Substitutions in an antibody Fv modelled against a CdiI immunity protein

The target was a CdiI immunity protein domain-containing protein from Nocardioides.

Target sequence: MEDLRQLMAAYFHQDWWAEYDGLWESAVDDFARREPDRVAGASDQIHALLDEDEADEALGQTLDDLGNFYDAGHAPGANRAWLQQVGEQLAD

Starting Fv, numbered sequentially along each chain: VH: QVQLVQSGAEVKKPGASVKVSCKASGYTFTSYTIHWVRQAPGQRLEWMGWIIVKTGIARYSQKFQDRVTITRDTSTTTAYMELSSLRSEDTAVYYCALEPTETQLFTLEIWGQGTMVTVSS VL: DIVMTQSPDSLAVSLGERATINCKSSQSLLYSLDGKNYLAWYQQKPGQPPNLLIYWASTRESGVPDRFSGSGSGTDFTLTISSLQAEDVAVYYCHQSRGSRDTFGGGTKVEIK

Backbone model:
Amino acid sequence: MEDLRQLMAAYFHQDWWAEYDGLWESAVDDFARREPDRVAGASDQIHALLDEDEADEALGQTLDDLGNFYDAGHAPGANRAWLQQVGEQLAD
Amino acid sequence: QVQLVQSGAEVKKPGASVKVSCKASGYTFTSYTIHWVRQAPGQRLEWMGWIIVKTGIARYSQKFQDRVTITRDTSTTTAYMELSSLRSEDTAVYYCALEPTETQLFTLEIWGQGTMVTVSS
Amino acid sequence: DIVMTQSPDSLAVSLGERATINCKSSQSLLYSLDGKNYLAWYQQKPGQPPNLLIYWASTRESGVPDRFSGSGSGTDFTLTISSLQAEDVAVYYCHQSRGSRDTFGGGTKVEIK
Repeated sequence: MEDLRQLMAAYFHQDWWAEYDGLWESAVDDFARREPDRVAGASDQIHALLDEDEADEALGQTLDDLGNFYDAGHAPGANRAWLQQVGEQLAD
Repeated sequence: QVQLVQSGAEVKKPGASVKVSCKASGYTFTSYTIHWVRQAPGQRLEWMGWIIVKTGIARYSQKFQDRVTITRDTSTTTAYMELSSLRSEDTAVYYCALEPTETQLFTLEIWGQGTMVTVSS
Repeated sequence: DIVMTQSPDSLAVSLGERATINCKSSQSLLYSLDGKNYLAWYQQKPGQPPNLLIYWASTRESGVPDRFSGSGSGTDFTLTISSLQAEDVAVYYCHQSRGSRDTFGGGTKVEIK
């Protein structure tokens, strides 16, 4: 999880909202541009987490333990949906 | 020494597309970003987009997002910029430029010679 | 996109005198984690592609003469040519790379008065 940890801890840090003007897409783009050697690893780690059959709240806790401060909200499956979008942005 | 060599001049009619190539030679690192920047005669530089060569991830200027596609072929160390639905105001010199990743400067260090694209009826 | 506004559009300066070019961004170019402003200055002479002069707002690229200096932080930046030489006749552009999408300023044409 080292590459996904780097994305979460360094780009979705406690002040990420101010850094990226509230645009999570901009934080992901910054990661891709600054650390292209980590993109494939982070994408693989996202896919591994999404393949696990766990509750969305447990996925959210995993992301928080990796250093994430992005709040996907409380709707059913919100963390999974957001992480899927992050993975898609790293692939494109 | 590192060079970016671009394809030759093009003349197009309005409504056509153009695809300009940019071959990197003498560059031994695989981690770099290619930018496309255009300049109409006597006018300012306009940034069009970048592509991260290692990943293929590309981002575009809002102005060009609907008409530009930037791609790369890592086997030939070549990047491409395709601009569709050409208009007369697209007449410009199109430059490619290289941004090394390892420096973290995010600057355009090496520039191609430019490709003149003329759009006329 | 972050808008970059340069002033003046053109500038005529006597040989050996100071030229001052301003650049303003619509958003801060400071990256808080490294303390760097992602603002660069390029020089473009007729018929040539641009050349990098200054990066991180104030750091000269290797081989750039000492008469070129950059200053500023956040949204307001300045390029100064302390003693204009004949070979400095060019168009100067500021450029930001802090956002996902880069932008250039409109350019400042510097001429000998």

All structures and changes in binding described here were predicted by computation, and none was measured.

The first candidate, heavy-chain R59K, was a far poorer predicted binder than the starting design. In CDR-H2, Arg59 had formed a salt bridge with target Asp29 and a hydrogen bond to the backbone of target Asp92. With lysine, no reliable complex was modelled. The charge was conserved, so arginine's broad guanidinium group may have been needed to span both partners.

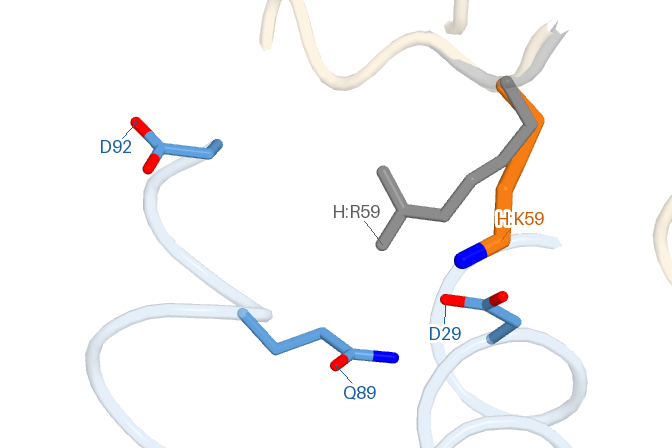
Heavy-chain R59K overlaid on the earlier pose near target Asp29, Gln89 and Asp92, with the old side chain gray, the new one orange and target residues blue. Only one of the repeated predictions is pictured each time, with dashes for its possible hydrogen bonds; some don't hold up in repeat predictions, and the text doesn't count them.

Heavy-chain F106L, in CDR-H3, ranked far worse than the working design, still the starting sequence. Phe106 had lain against target Arg33 and Arg34, and the leucine variant could not be placed with confidence. The smaller side chain may have covered these arginines too poorly in this setting.

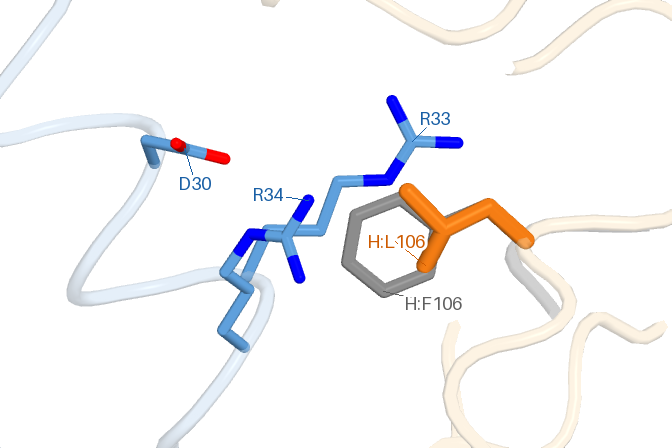
Heavy-chain F106L overlaid on the earlier pose near target Asp30, Arg33 and Arg34.

The calculation strongly disfavored light-chain Y31N. This CDR-L1 tyrosine had rested against target Glu19 and Arg34. Asparagine offered less surface, but without a dependable model of the complex the cause remained uncertain.

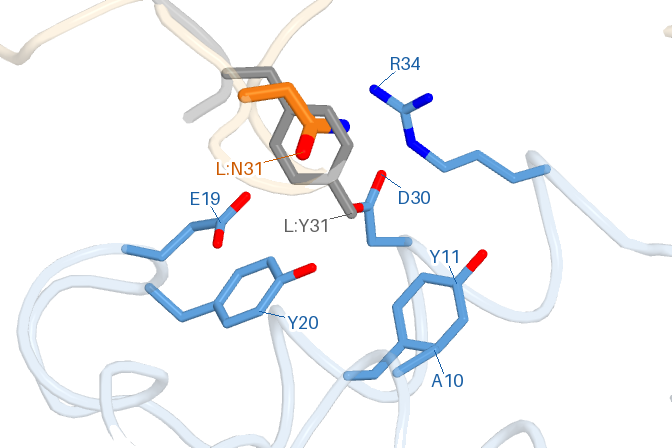
Light-chain Y31N with target residues including Glu19 and Arg34.

A candidate combining heavy-chain S31N and I52D with light-chain Y31D and S97D was expected to hurt binding severely. Both serines had only grazed the target, whereas Ile52 had contacted target Ala32 and Arg33, and Tyr31 had met Glu19 and Arg34. No trustworthy arrangement emerged. Placing carboxylates at a nonpolar contact and near Glu19 could have been costly, though no substitution could be singled out.

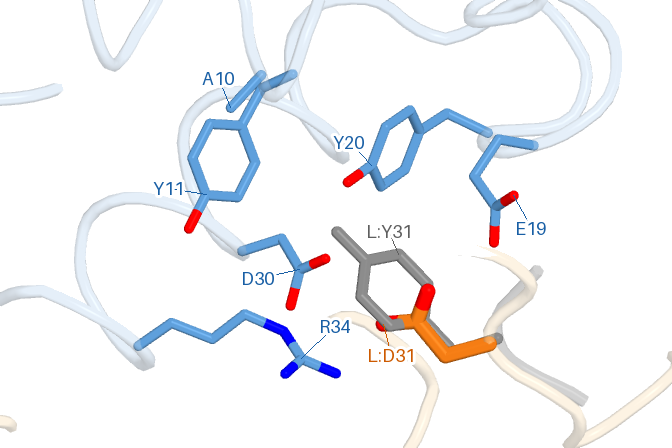
Light-chain Y31D overlaid on the earlier pose near target Glu19, Asp30 and Arg34.

Heavy-chain I52G with light-chain R98L, G99V and S100G also ranked far worse, and its placement was unresolved. In CDR-L3, Arg98 had formed salt bridges with target Glu19 and Asp30, Gly99 had brushed Arg33, and Ser100 had hydrogen-bonded to Asp29. The candidate removed the polar groups facing this acidic patch along with the Ile52 side chain, and either loss might have mattered.

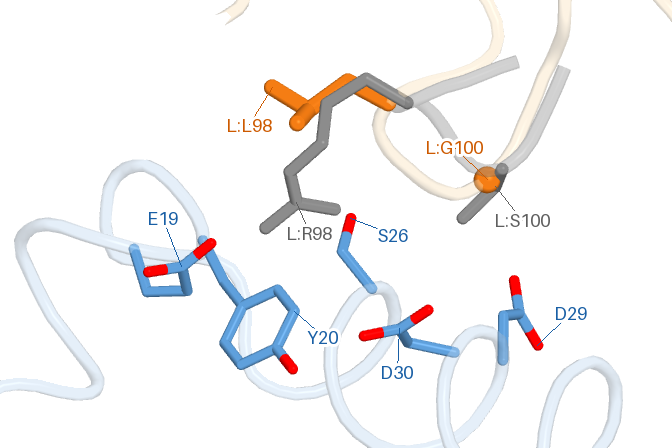
Light-chain R98L and S100G with target residues including Glu19, Asp29 and Asp30.

Heavy-chain Q104R gave a far better predicted binder and became the working design. Gln104, in CDR-H3, had hydrogen-bonded to the backbone of target Arg34. Arginine kept that bond while bringing a positive charge close to the Arg34 side chain, normally an unfavorable pairing. These contacts did not account for the gain.

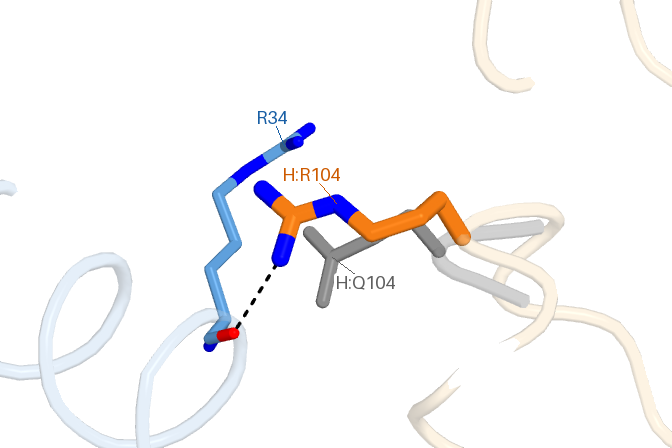
Heavy-chain Q104R beside target Arg34.

On this background, heavy-chain F106Y with light-chain Y31N, S32K and D34N was predicted to be very harmful. The original light-chain residues had supplied packing from Tyr31, hydrogen bonds from Ser32 to target Glu19, and a salt bridge from Asp34 to target Arg34, which heavy-chain Phe106 also touched. No credible complex was obtained. Y31N had already been disfavored alone, but the contributions could not be separated.

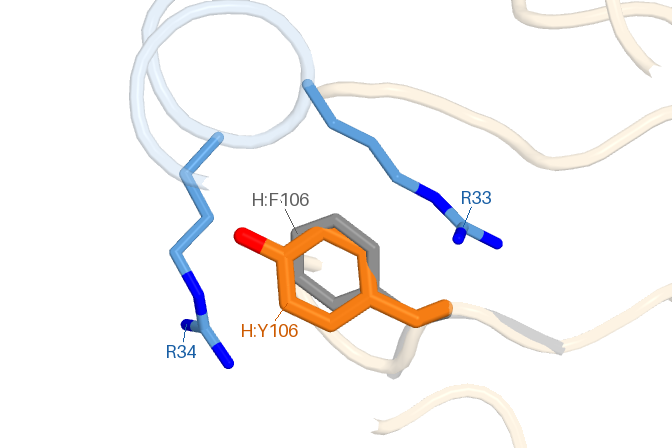
Heavy-chain F106Y overlaid on the earlier pose near target Arg33 and Arg34.

Heavy-chain T55R ranked far below the working design. Thr55, in CDR-H2, had sat against target Pro36 and Val39, and the arginine variant had no well-defined position on the target. A long, charged side chain probably suited this small nonpolar patch poorly.

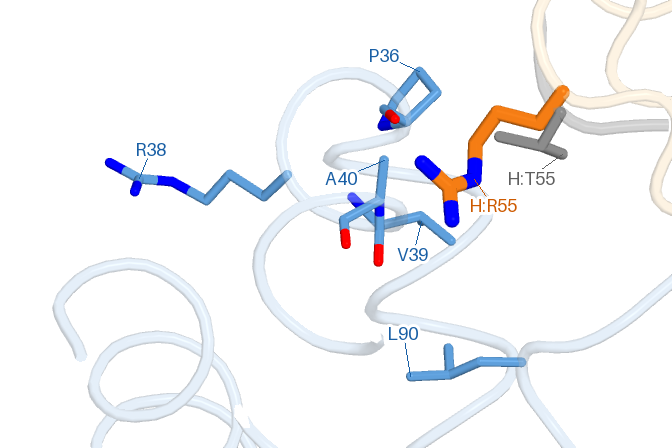
Heavy-chain T55R overlaid on the earlier pose near target Pro36, Arg38 and Val39.

Heavy-chain K54L and F106L with light-chain Y31S were favored by the calculation, and all three were carried forward. Leu54 kept the contacts of Lys54 with target Pro36 and Asp37, without the salt bridge to Asp37. Leu106 retained contact with target Arg33 but not Arg34, while light-chain Ser31 replaced the tyrosine's packing with a hydrogen bond to Arg34. Elsewhere, heavy-chain Ile52 reached target Pro36, and light-chain Leu33 reached Ala10 and Tyr11. F106L had been strongly disfavored alone in the starting design, so its effect evidently depended on the surrounding residues.

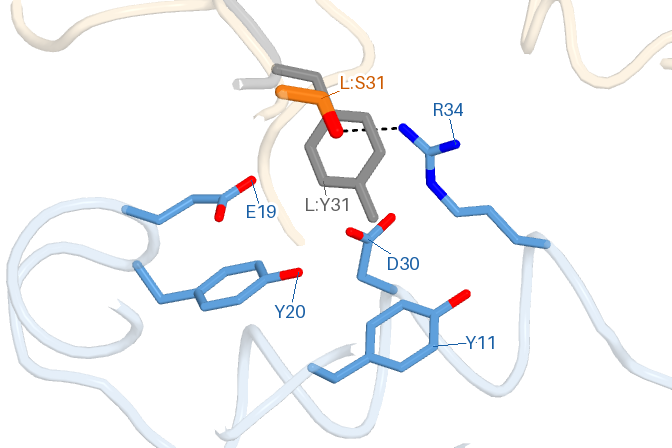
Light-chain Y31S with target residues including Glu19 and Arg34.

Heavy-chain T101S was predicted to be harmless but no improvement, and was not kept. Both residues at this CDR-H3 position touched target Pro36, and heavy-chain Arg104 gained contact with target Glu35. The threonine methyl group thus appeared dispensable.

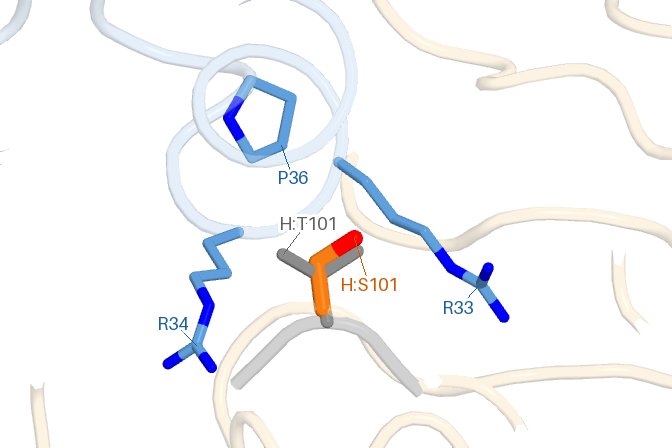
Heavy-chain T101S with target Arg33, Arg34 and Pro36.

Heavy-chain G56N and R104S with light-chain L33N and S100T ranked better, giving a new working design. Light-chain Leu33 had lain against target Ala10, Tyr11 and Arg34; Asn33 instead hydrogen-bonded to His13, Glu19 and Tyr20, a role suited to an amide that both donates and accepts. Light-chain Thr100 still touched target Asp29 but lacked the serine's hydrogen bond. Heavy-chain Asn56 made no persistent contact where glycine had grazed target Asp92, and Ser104 gave up the bond to the Arg34 backbone.

Around these sites, heavy-chain Ile57 and Arg59 gained contacts with target Asp92, and Leu106 reached Arg34. The light chain lost the links from Ser31 and Asp34 to target Arg34 and from Arg98 to target Asp30. The Asn33 network was a plausible source of the net gain, but was never tested alone.

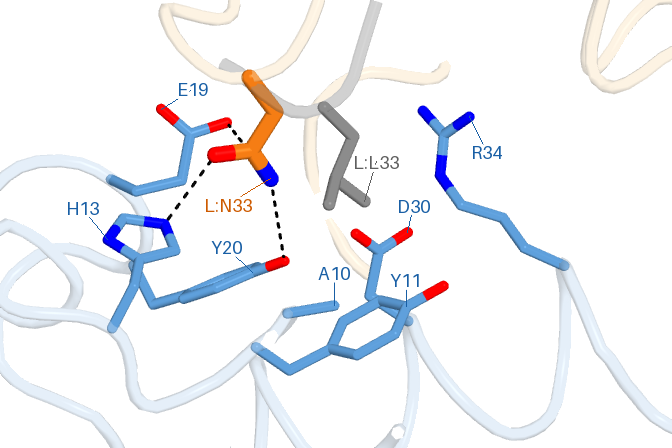
Light-chain L33N with target residues including His13, Glu19 and Tyr20.

A far poorer predicted binder resulted from heavy-chain W50Y, R59K and T101F with light-chain S97E. Trp50 had lain against target Arg33, which Ser97 lightly touched, and Thr101 had met Pro36. Arg59 had linked target Asp29 with the backbone of Gln89 and Asp92. The complex could not be modelled reliably, echoing the result for R59K alone, although the other substitutions may have contributed.

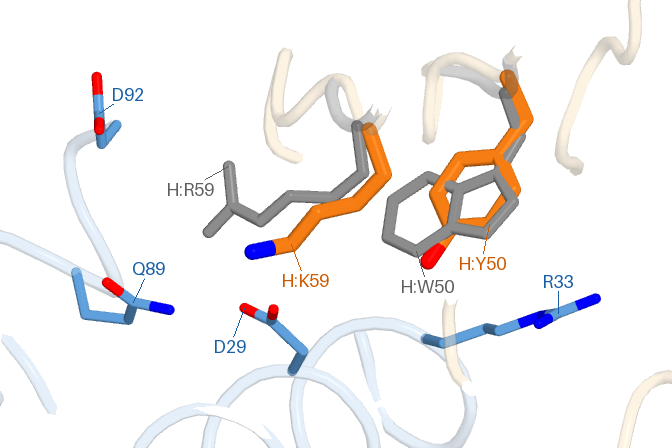
Heavy-chain R59K and W50Y overlaid on the earlier pose near target Asp29, Arg33, Gln89 and Asp92.

Heavy-chain L106Y was strongly disfavored. Tyrosine preserved the leucine's contacts with target Arg33 and Arg34 and added hydrogen bonds to Asp30 and the Arg34 backbone. Light-chain Asp34 regained its salt bridge to target Arg34, while light-chain Tyr38 lost its packing against that residue. Burying a hydroxyl may have carried a cost, but the contacts did not explain so large a decline.

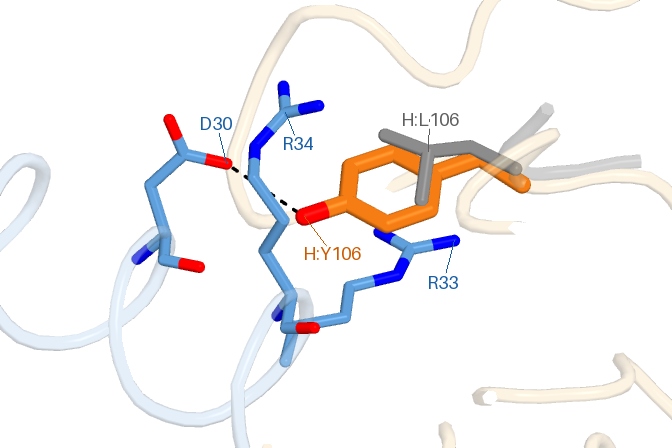
Heavy-chain L106Y with target Asp30, Arg33 and Arg34.

Light-chain S32D ranked about level with the working design and was not adopted. Ser32 had hydrogen-bonded to target Glu19 through both backbone and side chain. Aspartate kept only the backbone bond and placed like charges close together, while heavy-chain Ile57 and Arg59 lost their contacts with target Asp92, all at no evident cost.

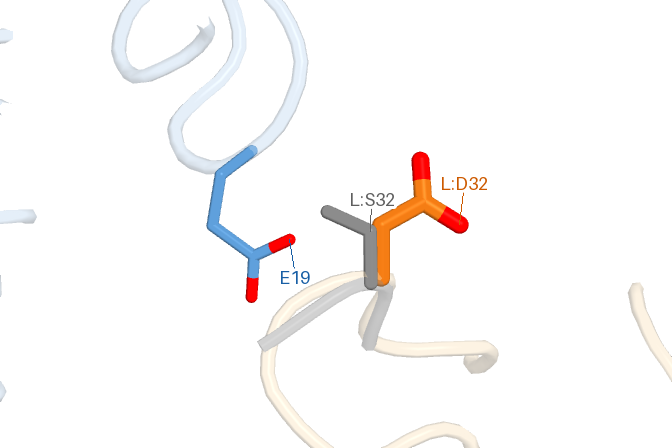
Light-chain S32D beside target Glu19.

Light-chain S32H was expected neither to help nor to hurt, so serine stayed. Histidine likewise held target Glu19 through the backbone alone, and neighboring light-chain Asn33 added a backbone hydrogen bond to the same glutamate.

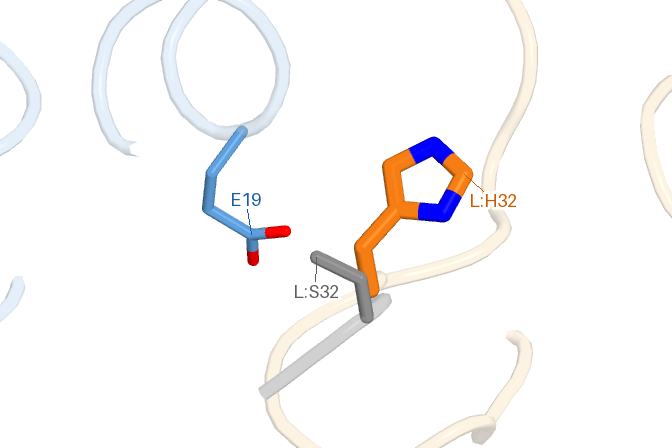
Light-chain S32H beside target Glu19.

Light-chain S32A also left the ranking essentially unchanged and was set aside. Alanine lacked the hydroxyl but preserved the backbone bond to target Glu19. Together, these three single substitutions suggested that the main chain provided the useful contact at this position.

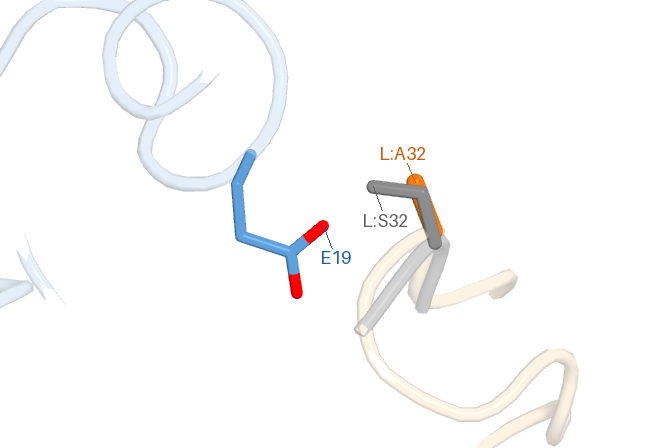
Light-chain S32A beside target Glu19.

Heavy-chain I52E, L54Y and I57Y with light-chain N33I ranked far worse. The replaced heavy-chain residues had covered target Ala32, Arg33, Pro36, Asp37, Leu90 and Asp92, and Asn33 had supplied the bonds to His13, Glu19 and Tyr20. The Fv was now modelled in a different position: Glu52 and Tyr54 made no lasting contact, heavy-chain Tyr57 met target Glu57, and light-chain Ile33 met target Ala81. Altering both ends of the interface together may have undermined the original arrangement.

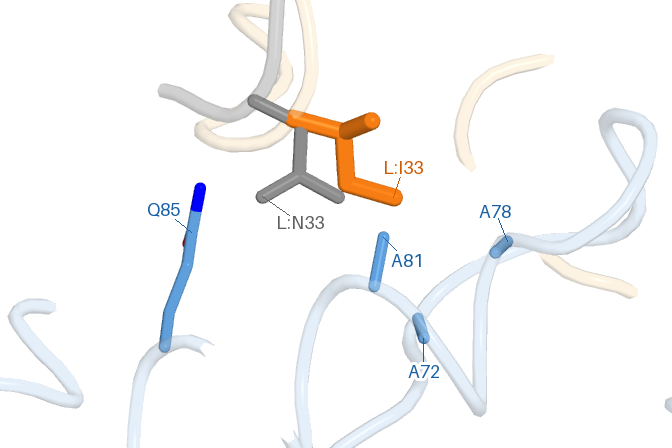
Light-chain N33I, with the old binder overlaid on the new pose, near target Ala72, Ala78, Ala81 and Gln85.

Heavy-chain I52Y and L54T with light-chain S31R were predicted to be very harmful, and the working design was retained. Tyr52 left target Ala32 and Arg33, kept Pro36 and hydrogen-bonded to Asp37, while Thr54 only brushed Asp37 where leucine had covered it and Pro36. Light-chain Arg31 traded the hydrogen bond that serine by then made to target Glu19 for a salt bridge with Asp30, close to the like-charged Arg34. Heavy-chain Thr55 lost target Pro36 and Val39, and Ile57 lost Leu90, suggesting that the new polar contacts did not offset the disrupted CDR-H2 packing.

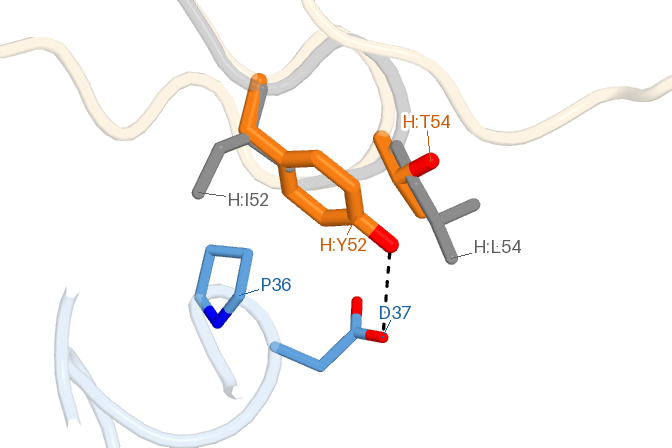
Heavy-chain I52Y and L54T, with the old binder overlaid on the new pose, near target Pro36 and Asp37.

The best design overall carried heavy-chain K54L, G56N, Q104S and F106L and light-chain Y31S, L33N and S100T. It was a far better predicted binder than the starting Fv, with a confidently modelled interface.

Final sequence: VH: QVQLVQSGAEVKKPGASVKVSCKASGYTFTSYTIHWVRQAPGQRLEWMGWIIVLTNIARYSQKFQDRVTITRDTSTTTAYMELSSLRSEDTAVYYCALEPTETSLLTLEIWGQGTMVTVSS VL: DIVMTQSPDSLAVSLGERATINCKSSQSLLSSNDGKNYLAWYQQKPGQPPNLLIYWASTRESGVPDRFSGSGSGTDFTLTISSLQAEDVAVYYCHQSRGTRDTFGGGTKVEIK

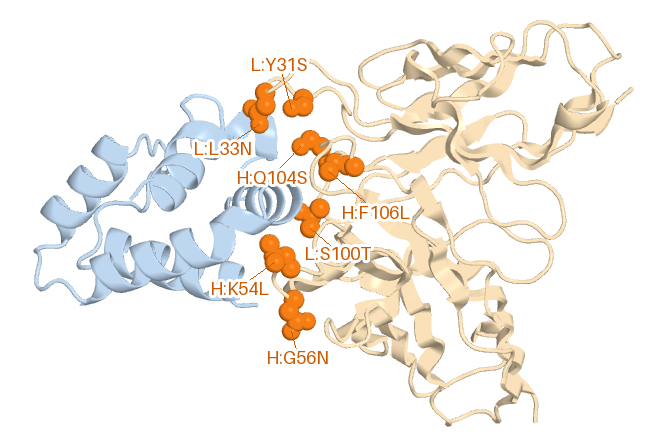
The final complex, with the target pale blue, the binder pale orange and side chains that differ from the start shown as orange spheres.

The predictions favored surrounding target Arg33 with both packing and opposite charge: heavy-chain Trp50, Ile52 and Leu106 lay against it, while heavy-chain Glu99 and light-chain Asp102 formed salt bridges. Leu106 and light-chain Tyr38 covered target Arg34. The surface around target Pro36, Val39 and Leu90 suited aliphatic residues and threonine at heavy-chain positions 52, 54, 55 and 57, with threonine or serine at 101. The acidic sites were served by heavy-chain Arg59 at target Asp29 and light-chain Arg98 at target Glu19. Small polar residues at light-chain positions 31 and 33 also engaged Glu19, with Asn33 reaching target His13 and Tyr20, whereas position 32 tolerated varied side chains. Several of these roles rested on modelled contacts or combined substitutions rather than isolated tests.

The calculation disfavored heavy-chain Lys59, Arg55 and Tyr106, light-chain Asn31, and every combination that replaced heavy-chain Ile52. Overall, it favored preserving the close CDR-H2 packing and the arginines facing the acidic sites, and additional hydrogen bonds alone did not ensure a better predicted binder.